# Tuning a minibinder against a CdiI immunity protein

Target, a CdiI immunity protein domain-containing protein from Enterobacterales: MNIKECSEIICKHLIDSCYQDEADDIRKLTYIILSNCTSEDEKTISINDLLSRCHPKWLGDYYIKDVTYKYWTDLITKFRYLLEKCAAK

Starting binder, 90 residues: QSLSVRERIQLIREAILKRLVDKGIIKPVNGSAIKVLRKQIVKLSEESRKFFESQRQLLIDIYENNKLSQDEKDMAETSIEILDALLKGQ

In silico complex, binder last:
Amino acid sequence: MNIKECSEIICKHLIDSCYQDEADDIRKLTYIILSNCTSEDEKTISINDLLSRCHPKWLGDYYIKDVTYKYWTDLITKFRYLLEKCAAK
Amino acid sequence: QSLSVRERIQLIREAILKRLVDKGIIKPVNGSAIKVLRKQIVKLSEESRKFFESQRQLLIDIYENNKLSQDEKDMAETSIEILDALLKGQ
């Protein structure tokens, strides 16, 4: 699973649970990270923003319908891992 | 049938959230449980109070008796914060 695929799954769950504003933010930041036209400084800022959201007090604090807390937090942890690998380049 | 420390924390959080939703204390569309509970005073039945206090103690026991990764610490601490926000109205 890559960053794009993972973010799409996260955003679908957020939208289905009525957290459209959070999903919009994540899609925008993910687009910036994946764009060939974005400076490395802007990519770094966007990666760090997404990393700060991958926390139990932020994304982990949303109640997501129709999935377990384990499923949701494992998905967030996968997204964090992918972002950390991207940042280490 | 042994569960990892991470899974134990996740199951405790699931039980807390389910009880809060079942008792109507939070609604799925409200978003953050911490934000919702900070804005209200909840009176709990003795049964519910005992349940939440026991879950809090389980999280403390896990936190004190295991070497936790940062992710596990963050999940346990956040769950304790939810319980503290809920129980301080008692």
């Amino acid at each position: 699973m890559n960053i794009k695929e993972c973010s799409e799954i996260i955003c679908k769950h957020l939208i289905d649970s009525c957290y459209q504003d959070e999903a919009d933010d994540i899609r925008k930041l993910t687009y910036i990270i994946l764009s060939n036209c974005t400076s490395e400084d802007e990519k770094t800022i966007s990666i760090n923003d997404l990393l700060s959201r991958c926390h139990p007090k932020w994304l982990g604090d949303y109640y997501i319908k129709d999935v377990t807390y384990k499923y949701w937090t494992d998905l967030i942890t996968k997204f964090r891992y992918l972002l950390e690998k991207c940042a280490a380049k | 049938q042994s569960l990892s420390v991470r899974e134990r924390i996740q199951l405790i959080r699931e039980a807390i959230l389910k009880r809060l939703v079942d008792k109507g204390i939070i609604k799925p569309v409200n978003g953050s449980a911490i934000k919702v509970l900070r804005k209200q005073i909840v009176k709990l039945s003795e049964e519910s109070r005992k349940f939440f206090e026991s879950q809090r103690q389980l999280l403390i026991d896990i936190y004190e008796n295991n070497k936790l990764s940062q992710d596990e610490k963050d999940m346990a601490e956040t769950s304790i914060e939810i319980l503290d926000a809920l129980l301080k109205g008692q």

Binder helix 1 lies against target Tyr69, Lys70, Thr73 and Asp74. The following loop and the start of helix 2 meet target Tyr19, Asp61 and Tyr63, while helix 4 covers target His55, Pro56 and Lys57.

All structures are computed, so every binding effect is a prediction rather than a measurement. Each candidate makes swaps in the parent, the best binder so far.

## P28I, A33V, M75I

Problem. Loop Pro28 touches target Tyr19 and Tyr63, Ala33 in helix 2 grazes target Asp61, and Met75 in helix 4 rests on target Pro56 and Thr73. Which direction does predicted binding move with these swaps?

Solution. Sharply downward, so the parent stays. No reliable pose emerges, and no single swap can be blamed.

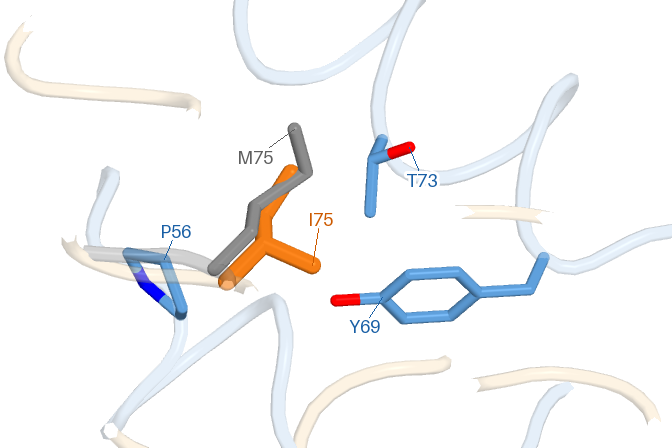
M75I laid onto the parent's pose, with the old side chain gray, the new orange, and target Pro56, Tyr69 and Thr73 blue. Here and below, any dashes link polar atoms that lie close in one sampled model; the text counts only contacts that most of the models share.

## V29G, S32E, T78L

Problem. In the loop, Val29 grazes target Cys18 and Tyr19, and Ser32 hydrogen-bonds to target Asp61. Thr78 in helix 4 contacts target Pro56 and Lys57. Would you expect these swaps to destabilise the complex?

Solution. No, it is predicted to be stabilised, and this becomes the parent. Leu78 also reaches target Asp61, while Glu32 loses the serine's bond. Leucine's larger surface or glycine's flexibility may outweigh that loss.

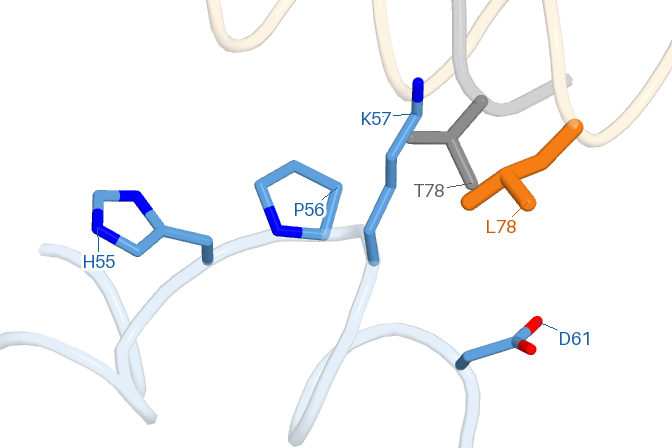
T78L beside target His55, Pro56, Lys57 and Asp61.

## M75F

Problem. Met75 now touches target Pro56 and Tyr69. Which binds more tightly, M75F or the parent?

Solution. The parent, by a wide predicted margin. The candidate cannot be placed confidently; perhaps a rigid ring fits poorly where methionine bends.

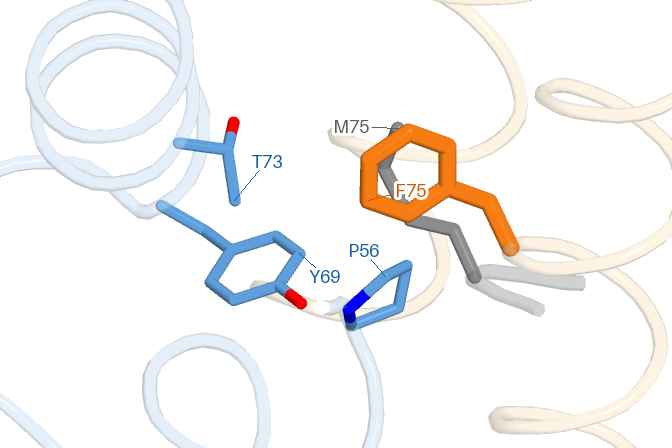
M75F beside target Pro56, Tyr69 and Thr73.

## M75Q

Problem. Does M75Q, at the same contact with target Pro56 and Tyr69, improve binding?

Solution. No, a large regression is predicted, without a dependable pose. Glutamine is similar in length, so its polarity probably clashes with these nonpolar rings.

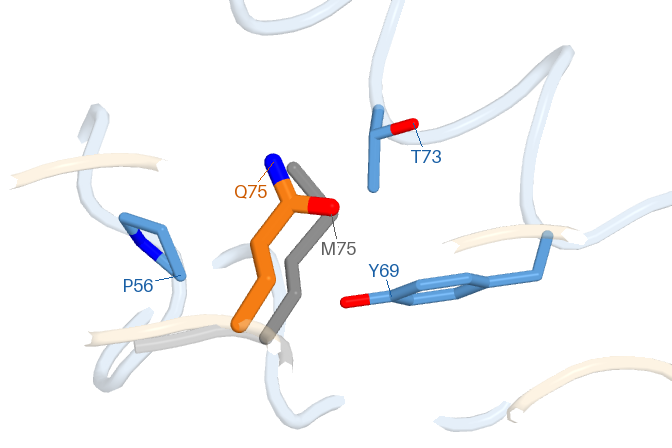
M75Q beside target Pro56, Tyr69 and Thr73.

## E32S

Problem. Loop Glu32 only brushes target Tyr19. Which direction does predicted binding move with E32S?

Solution. Upward, giving a new parent. Ser32 regains its hydrogen bond to target Asp61, whose carboxylate likely prefers a small hydroxyl to another negative charge.

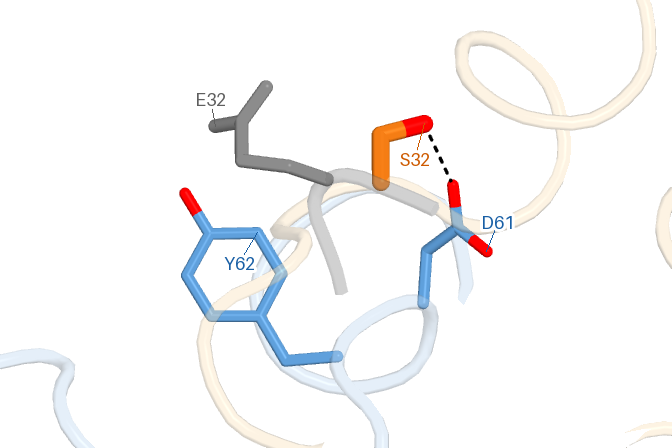
E32S beside target Asp61 and Tyr62, with the old binder laid onto the new pose.

## P28V

Problem. Loop Pro28 nestles against target Ser17, Tyr63 and Lys65. Would you expect P28V to destabilise the complex?

Solution. Yes, severe destabilisation is predicted. Valine keeps those partners, but binder Gly29 loses its backbone bond to target Ser17, and binder Ile26 leaves target Tyr63. The branched side chain may distort the loop.

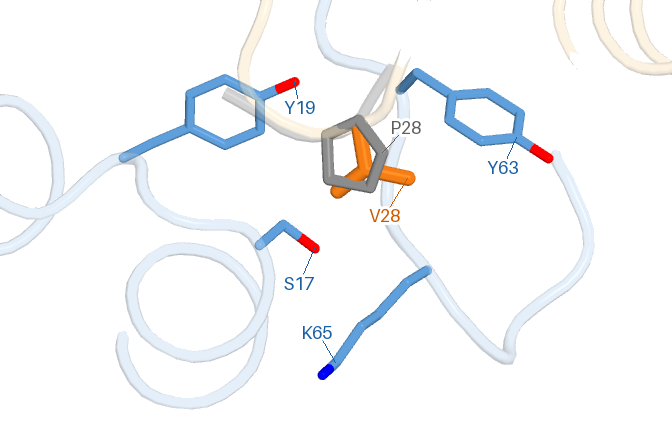
P28V beside target Ser17, Tyr19, Tyr63 and Lys65.

## E14R

Problem. Glu14 in helix 1 touches target Thr68 and hydrogen-bonds to the target's Tyr69 backbone. Which binds more tightly, E14R or the parent?

Solution. Predictions strongly favor the parent, and the candidate lacks a convincing pose. Glutamate presumably accepts a bond from the backbone NH, which arginine's side chain cannot do.

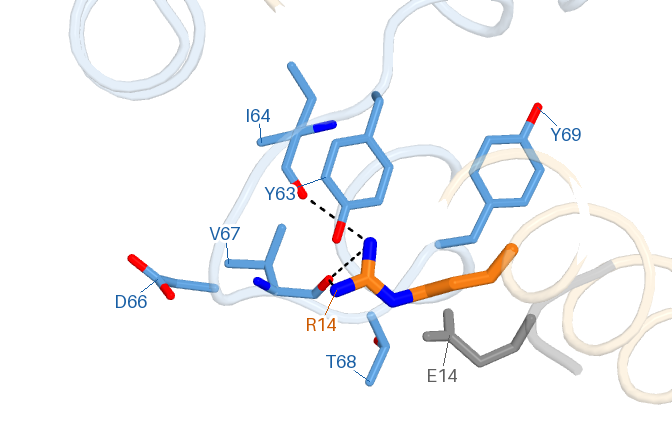
E14R near target Tyr63, Asp66, Thr68 and Tyr69.

## E14Y

Problem. Does E14Y, replacing that same glutamate against target Thr68 and Tyr69, improve binding?

Solution. No, predicted binding regresses steeply, and placement is uncertain. Tyrosine is neutral, suggesting that losing the compact acceptor matters even without charge reversal.

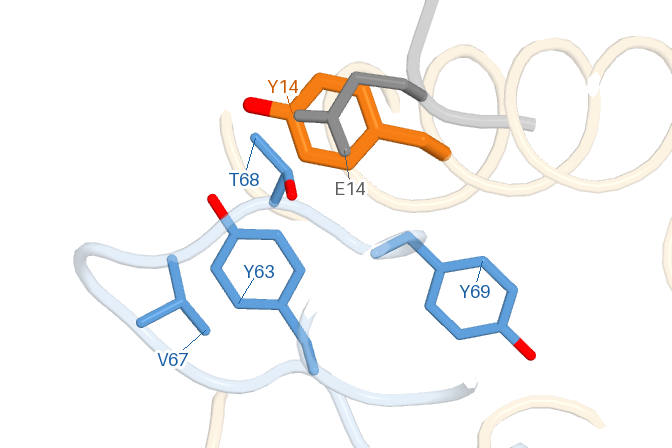
E14Y near target Tyr63, Val67, Thr68 and Tyr69.

## R13E, S32A, D71S

Problem. Arg13 in helix 1 salt-bridges target Asp61, which loop Ser32 also bonds. Asp71 in helix 4 pairs with target Arg80. Which direction does predicted binding move with these swaps?

Solution. Far downward, with no trustworthy pose. Each swap removes a polar partner, and Glu13 may repel target Asp61, but their effects cannot be separated.

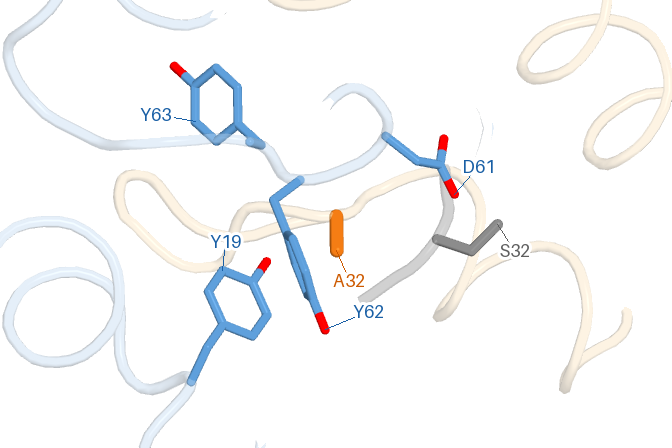
S32A beside target Tyr19, Asp61, Tyr62 and Tyr63.

## Q10E, R13M, A33P

Problem. Gln10 in helix 1 hydrogen-bonds to target Thr73 and Asp74. Binder Arg13 and the Ala33 backbone engage target Asp61. Would you expect these swaps to destabilise the complex?

Solution. Yes, computed stability falls. Glu10 gains a salt bridge to target Lys70 but sits near the target's like-charged Asp74. Met13 and Pro33 lose the bonds to target Asp61, proline having no NH to donate. Any of these could contribute.

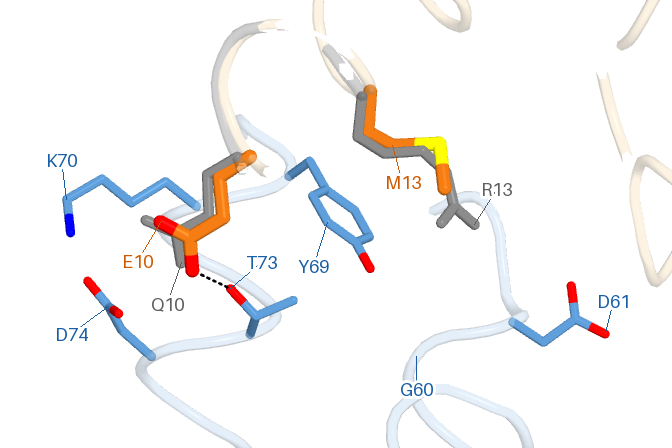
Q10E and R13M near target Asp61, Tyr69, Lys70, Thr73 and Asp74.

## Q10M

Problem. Besides bonding target Thr73 and Asp74, Gln10 leans on target Tyr69 and Lys70. Which binds more tightly, Q10M or the parent?

Solution. The parent is predicted to bind far more tightly. Methionine keeps the packing but loses the hydrogen bonds, suggesting that the amide matters here.

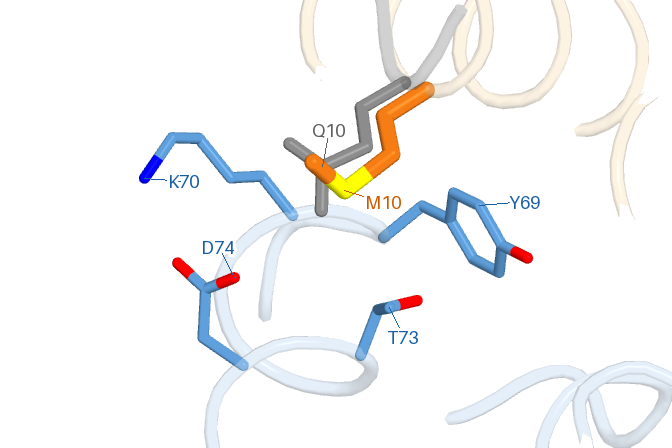
Q10M beside target Tyr69, Lys70, Thr73 and Asp74.

## P28Y

Problem. Does P28Y, where the loop proline meets target Ser17, Tyr63 and Lys65, improve binding?

Solution. No, a major regression is predicted. Tyrosine retains those neighbors, but binder Leu17 leaves target Tyr69 and binder Ile26 leaves target Tyr63, as with valine. Bulk here may displace the loop.

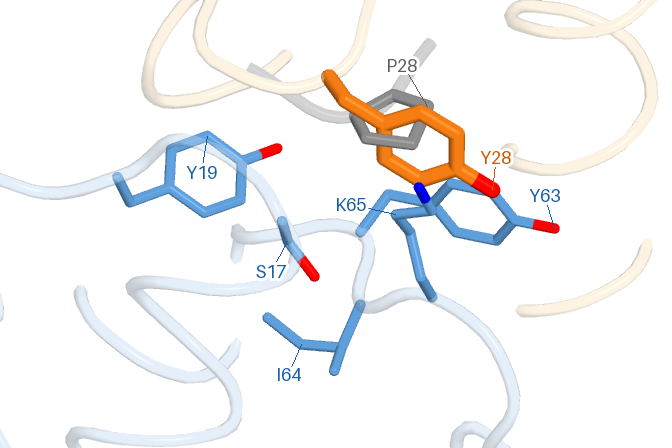
P28Y beside target Ser17, Tyr19, Tyr63 and Lys65.

## A33V

Problem. Ala33, at the start of helix 2, bonds target Asp61 through its backbone. Which direction does predicted binding move with A33V?

Solution. Upward, and this candidate becomes the parent. Val33 and binder Ile34 both gain packing and backbone bonding with target Asp61, although binder Arg13 loses its salt bridge there. Valine may seat the helix tip more snugly, a benefit apparently masked earlier by P28I and M75I.

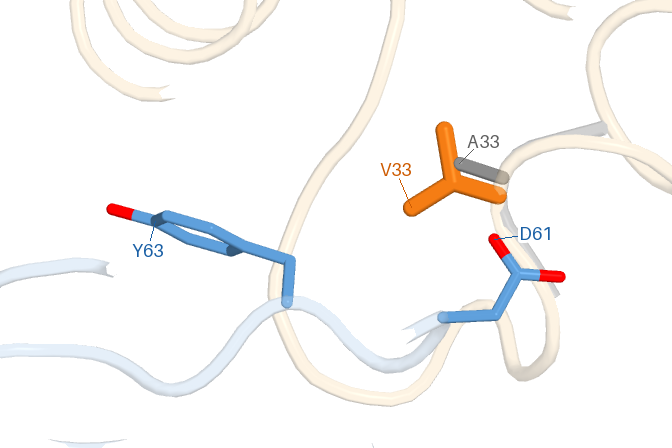
A33V beside target Asp61 and Tyr63.

## R13Q, P28S, L78T

Problem. Arg13 touches target Tyr69; Pro28 meets target Ser17, Tyr63 and Lys65; Leu78 contacts target Lys57 and Asp61. Would you expect these swaps to destabilise the complex?

Solution. No, predicted stability stays about the same, and the parent is kept. Gln13 retains target Tyr69, Ser28 retains target Ser17 and Tyr63, and Thr78 touches target Pro56 and Lys57. Small serine may fit where bulkier residues do not, though the swaps could offset one another.

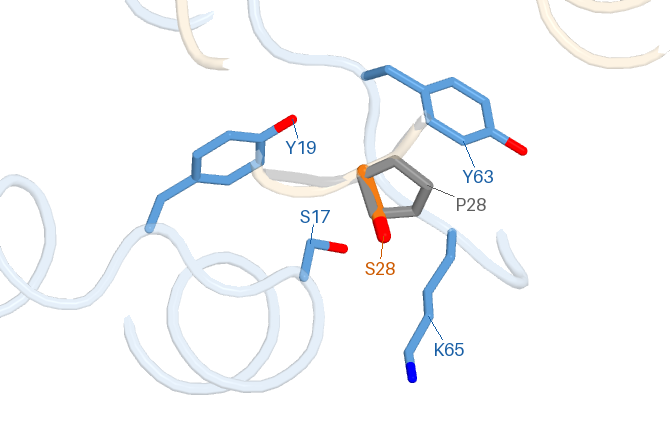
P28S beside target Ser17, Tyr19, Tyr63 and Lys65.

## G29V, S32N, D74Y

Problem. The Gly29 backbone bonds target Ser17 and Tyr19, and Ser32 bonds target Asp61. The binder's Asp74, in helix 4, bonds target His55. Which binds more tightly, this candidate or the parent?

Solution. The parent, by a large computed margin. All those hydrogen bonds vanish, although Asn32 finds the target's Trp58 backbone. Their loss plausibly explains the drop, but no swap is isolated.

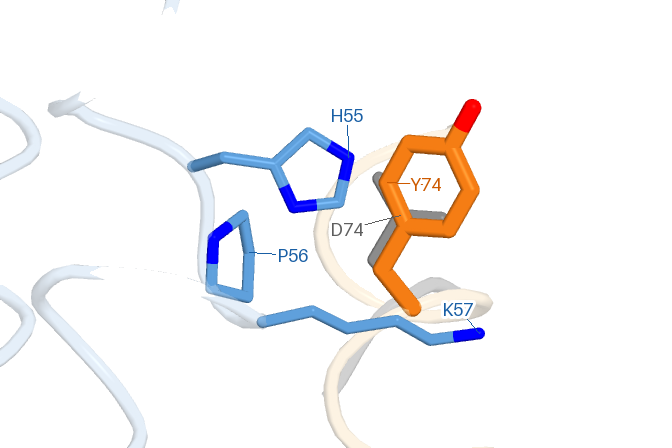
D74Y beside target His55, Pro56 and Lys57.

## Q10R, S32P, M75L

Problem. Gln10 bonds target Thr73 and Asp74, Ser32 bonds target Asp61, and Met75 contacts target Pro56, Tyr69 and Thr73. Does this candidate improve binding?

Solution. No, it is predicted to be far worse. Arg10 salt-bridges target Asp74 but approaches the target's positive Lys70. Pro32 loses the serine's bond, and Leu75 misses target Thr73. These costs may add up.

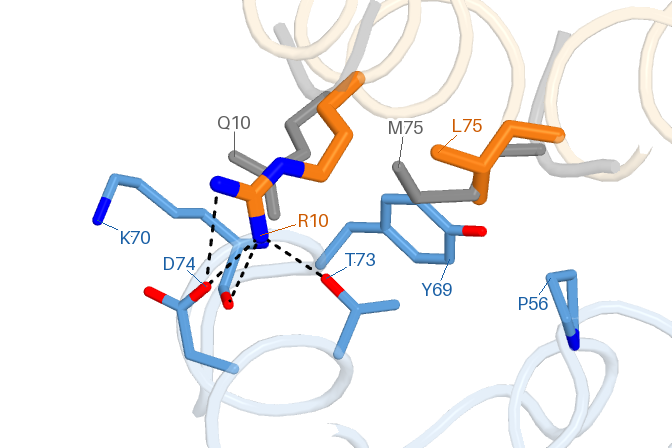
Q10R and M75L near target Pro56, Tyr69, Lys70, Thr73 and Asp74.

## G29W

Problem. Loop Gly29 holds target Ser17 and Tyr19 through its backbone. Would you expect G29W to destabilise the complex?

Solution. Yes, modelled stability drops greatly. Trp29 merely skims target Ser17 and Cys18, and binder Pro28 loses target Ser17 and Lys65. Glycine probably lets the backbone approach more closely.

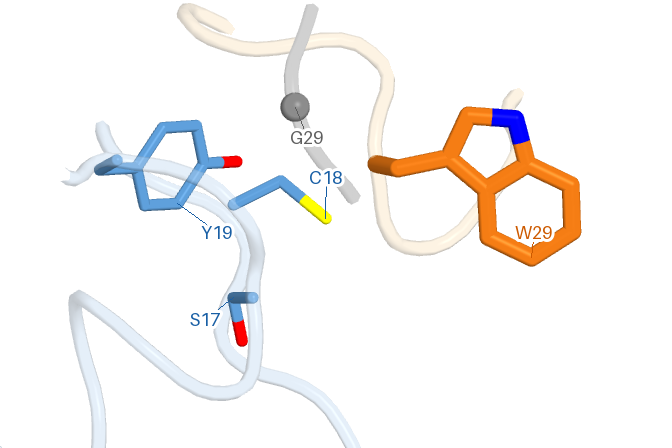
G29W beside target Ser17, Cys18 and Tyr19.

## D71E

Problem. Asp71 in helix 4 touches target Pro56 and bonds target Thr77. Which binds more tightly, D71E or the parent?

Solution. Neither; predictions look equivalent, so the parent stays. The longer Glu71 keeps both partners and salt-bridges target Arg80. The contacts do not explain why this brings no gain.

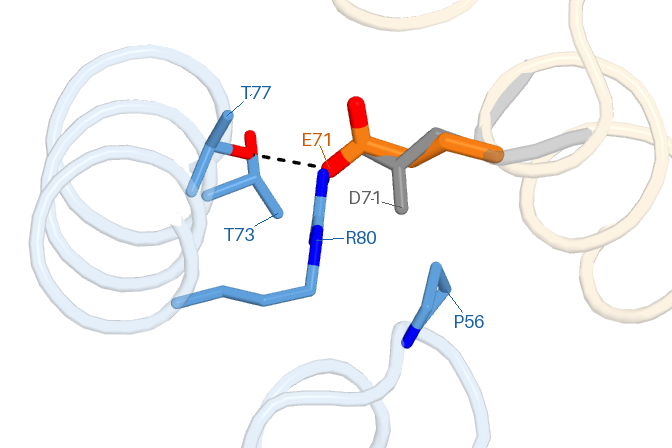
D71E beside target Pro56, Thr73, Thr77 and Arg80.

## What this target wants

The best design carries V29G, A33V and T78L, and is predicted to bind far better than the start: QSLSVRERIQLIREAILKRLVDKGIIKPGNGSVIKVLRKQIVKLSEESRKFFESQRQLLIDIYENNKLSQDEKDMAELSIEILDALLKGQ

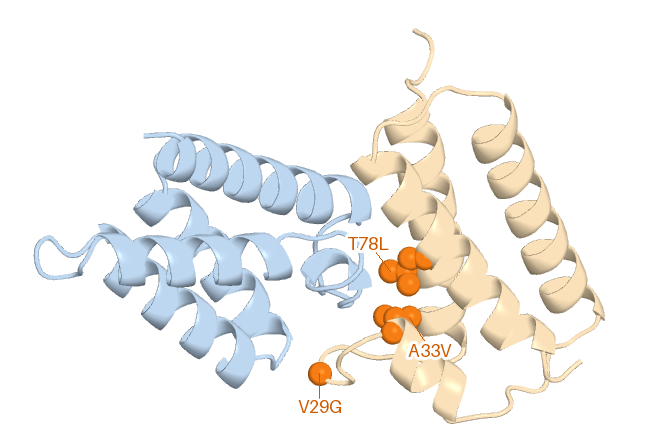
The final complex, with the target pale blue, the binder pale orange and side chains differing from the start as orange spheres.

On binder helix 1, the predictions favor precise hydrogen bonding: neutral Gln10 for target Thr73 and Asp74, and Glu14 for the target's Tyr69 backbone. On helix 4, they favor flexible, nonpolar Met75 against target Pro56 and Tyr69.

Between those helices, they favor compact Pro28, Gly29 against target Ser17 and Tyr19, and a Ser32 hydroxyl and nonpolar Val33 at target Asp61. Binder positions 13, 71 and 78 seem more forgiving, though the evidence for 13 and 78 comes from combined swaps.

The predictions disfavor bulk at binder positions 28 and 29, glutamate at 32, aromatic or polar replacements at 75, and giving up the hydrogen bonds at 10 and 14.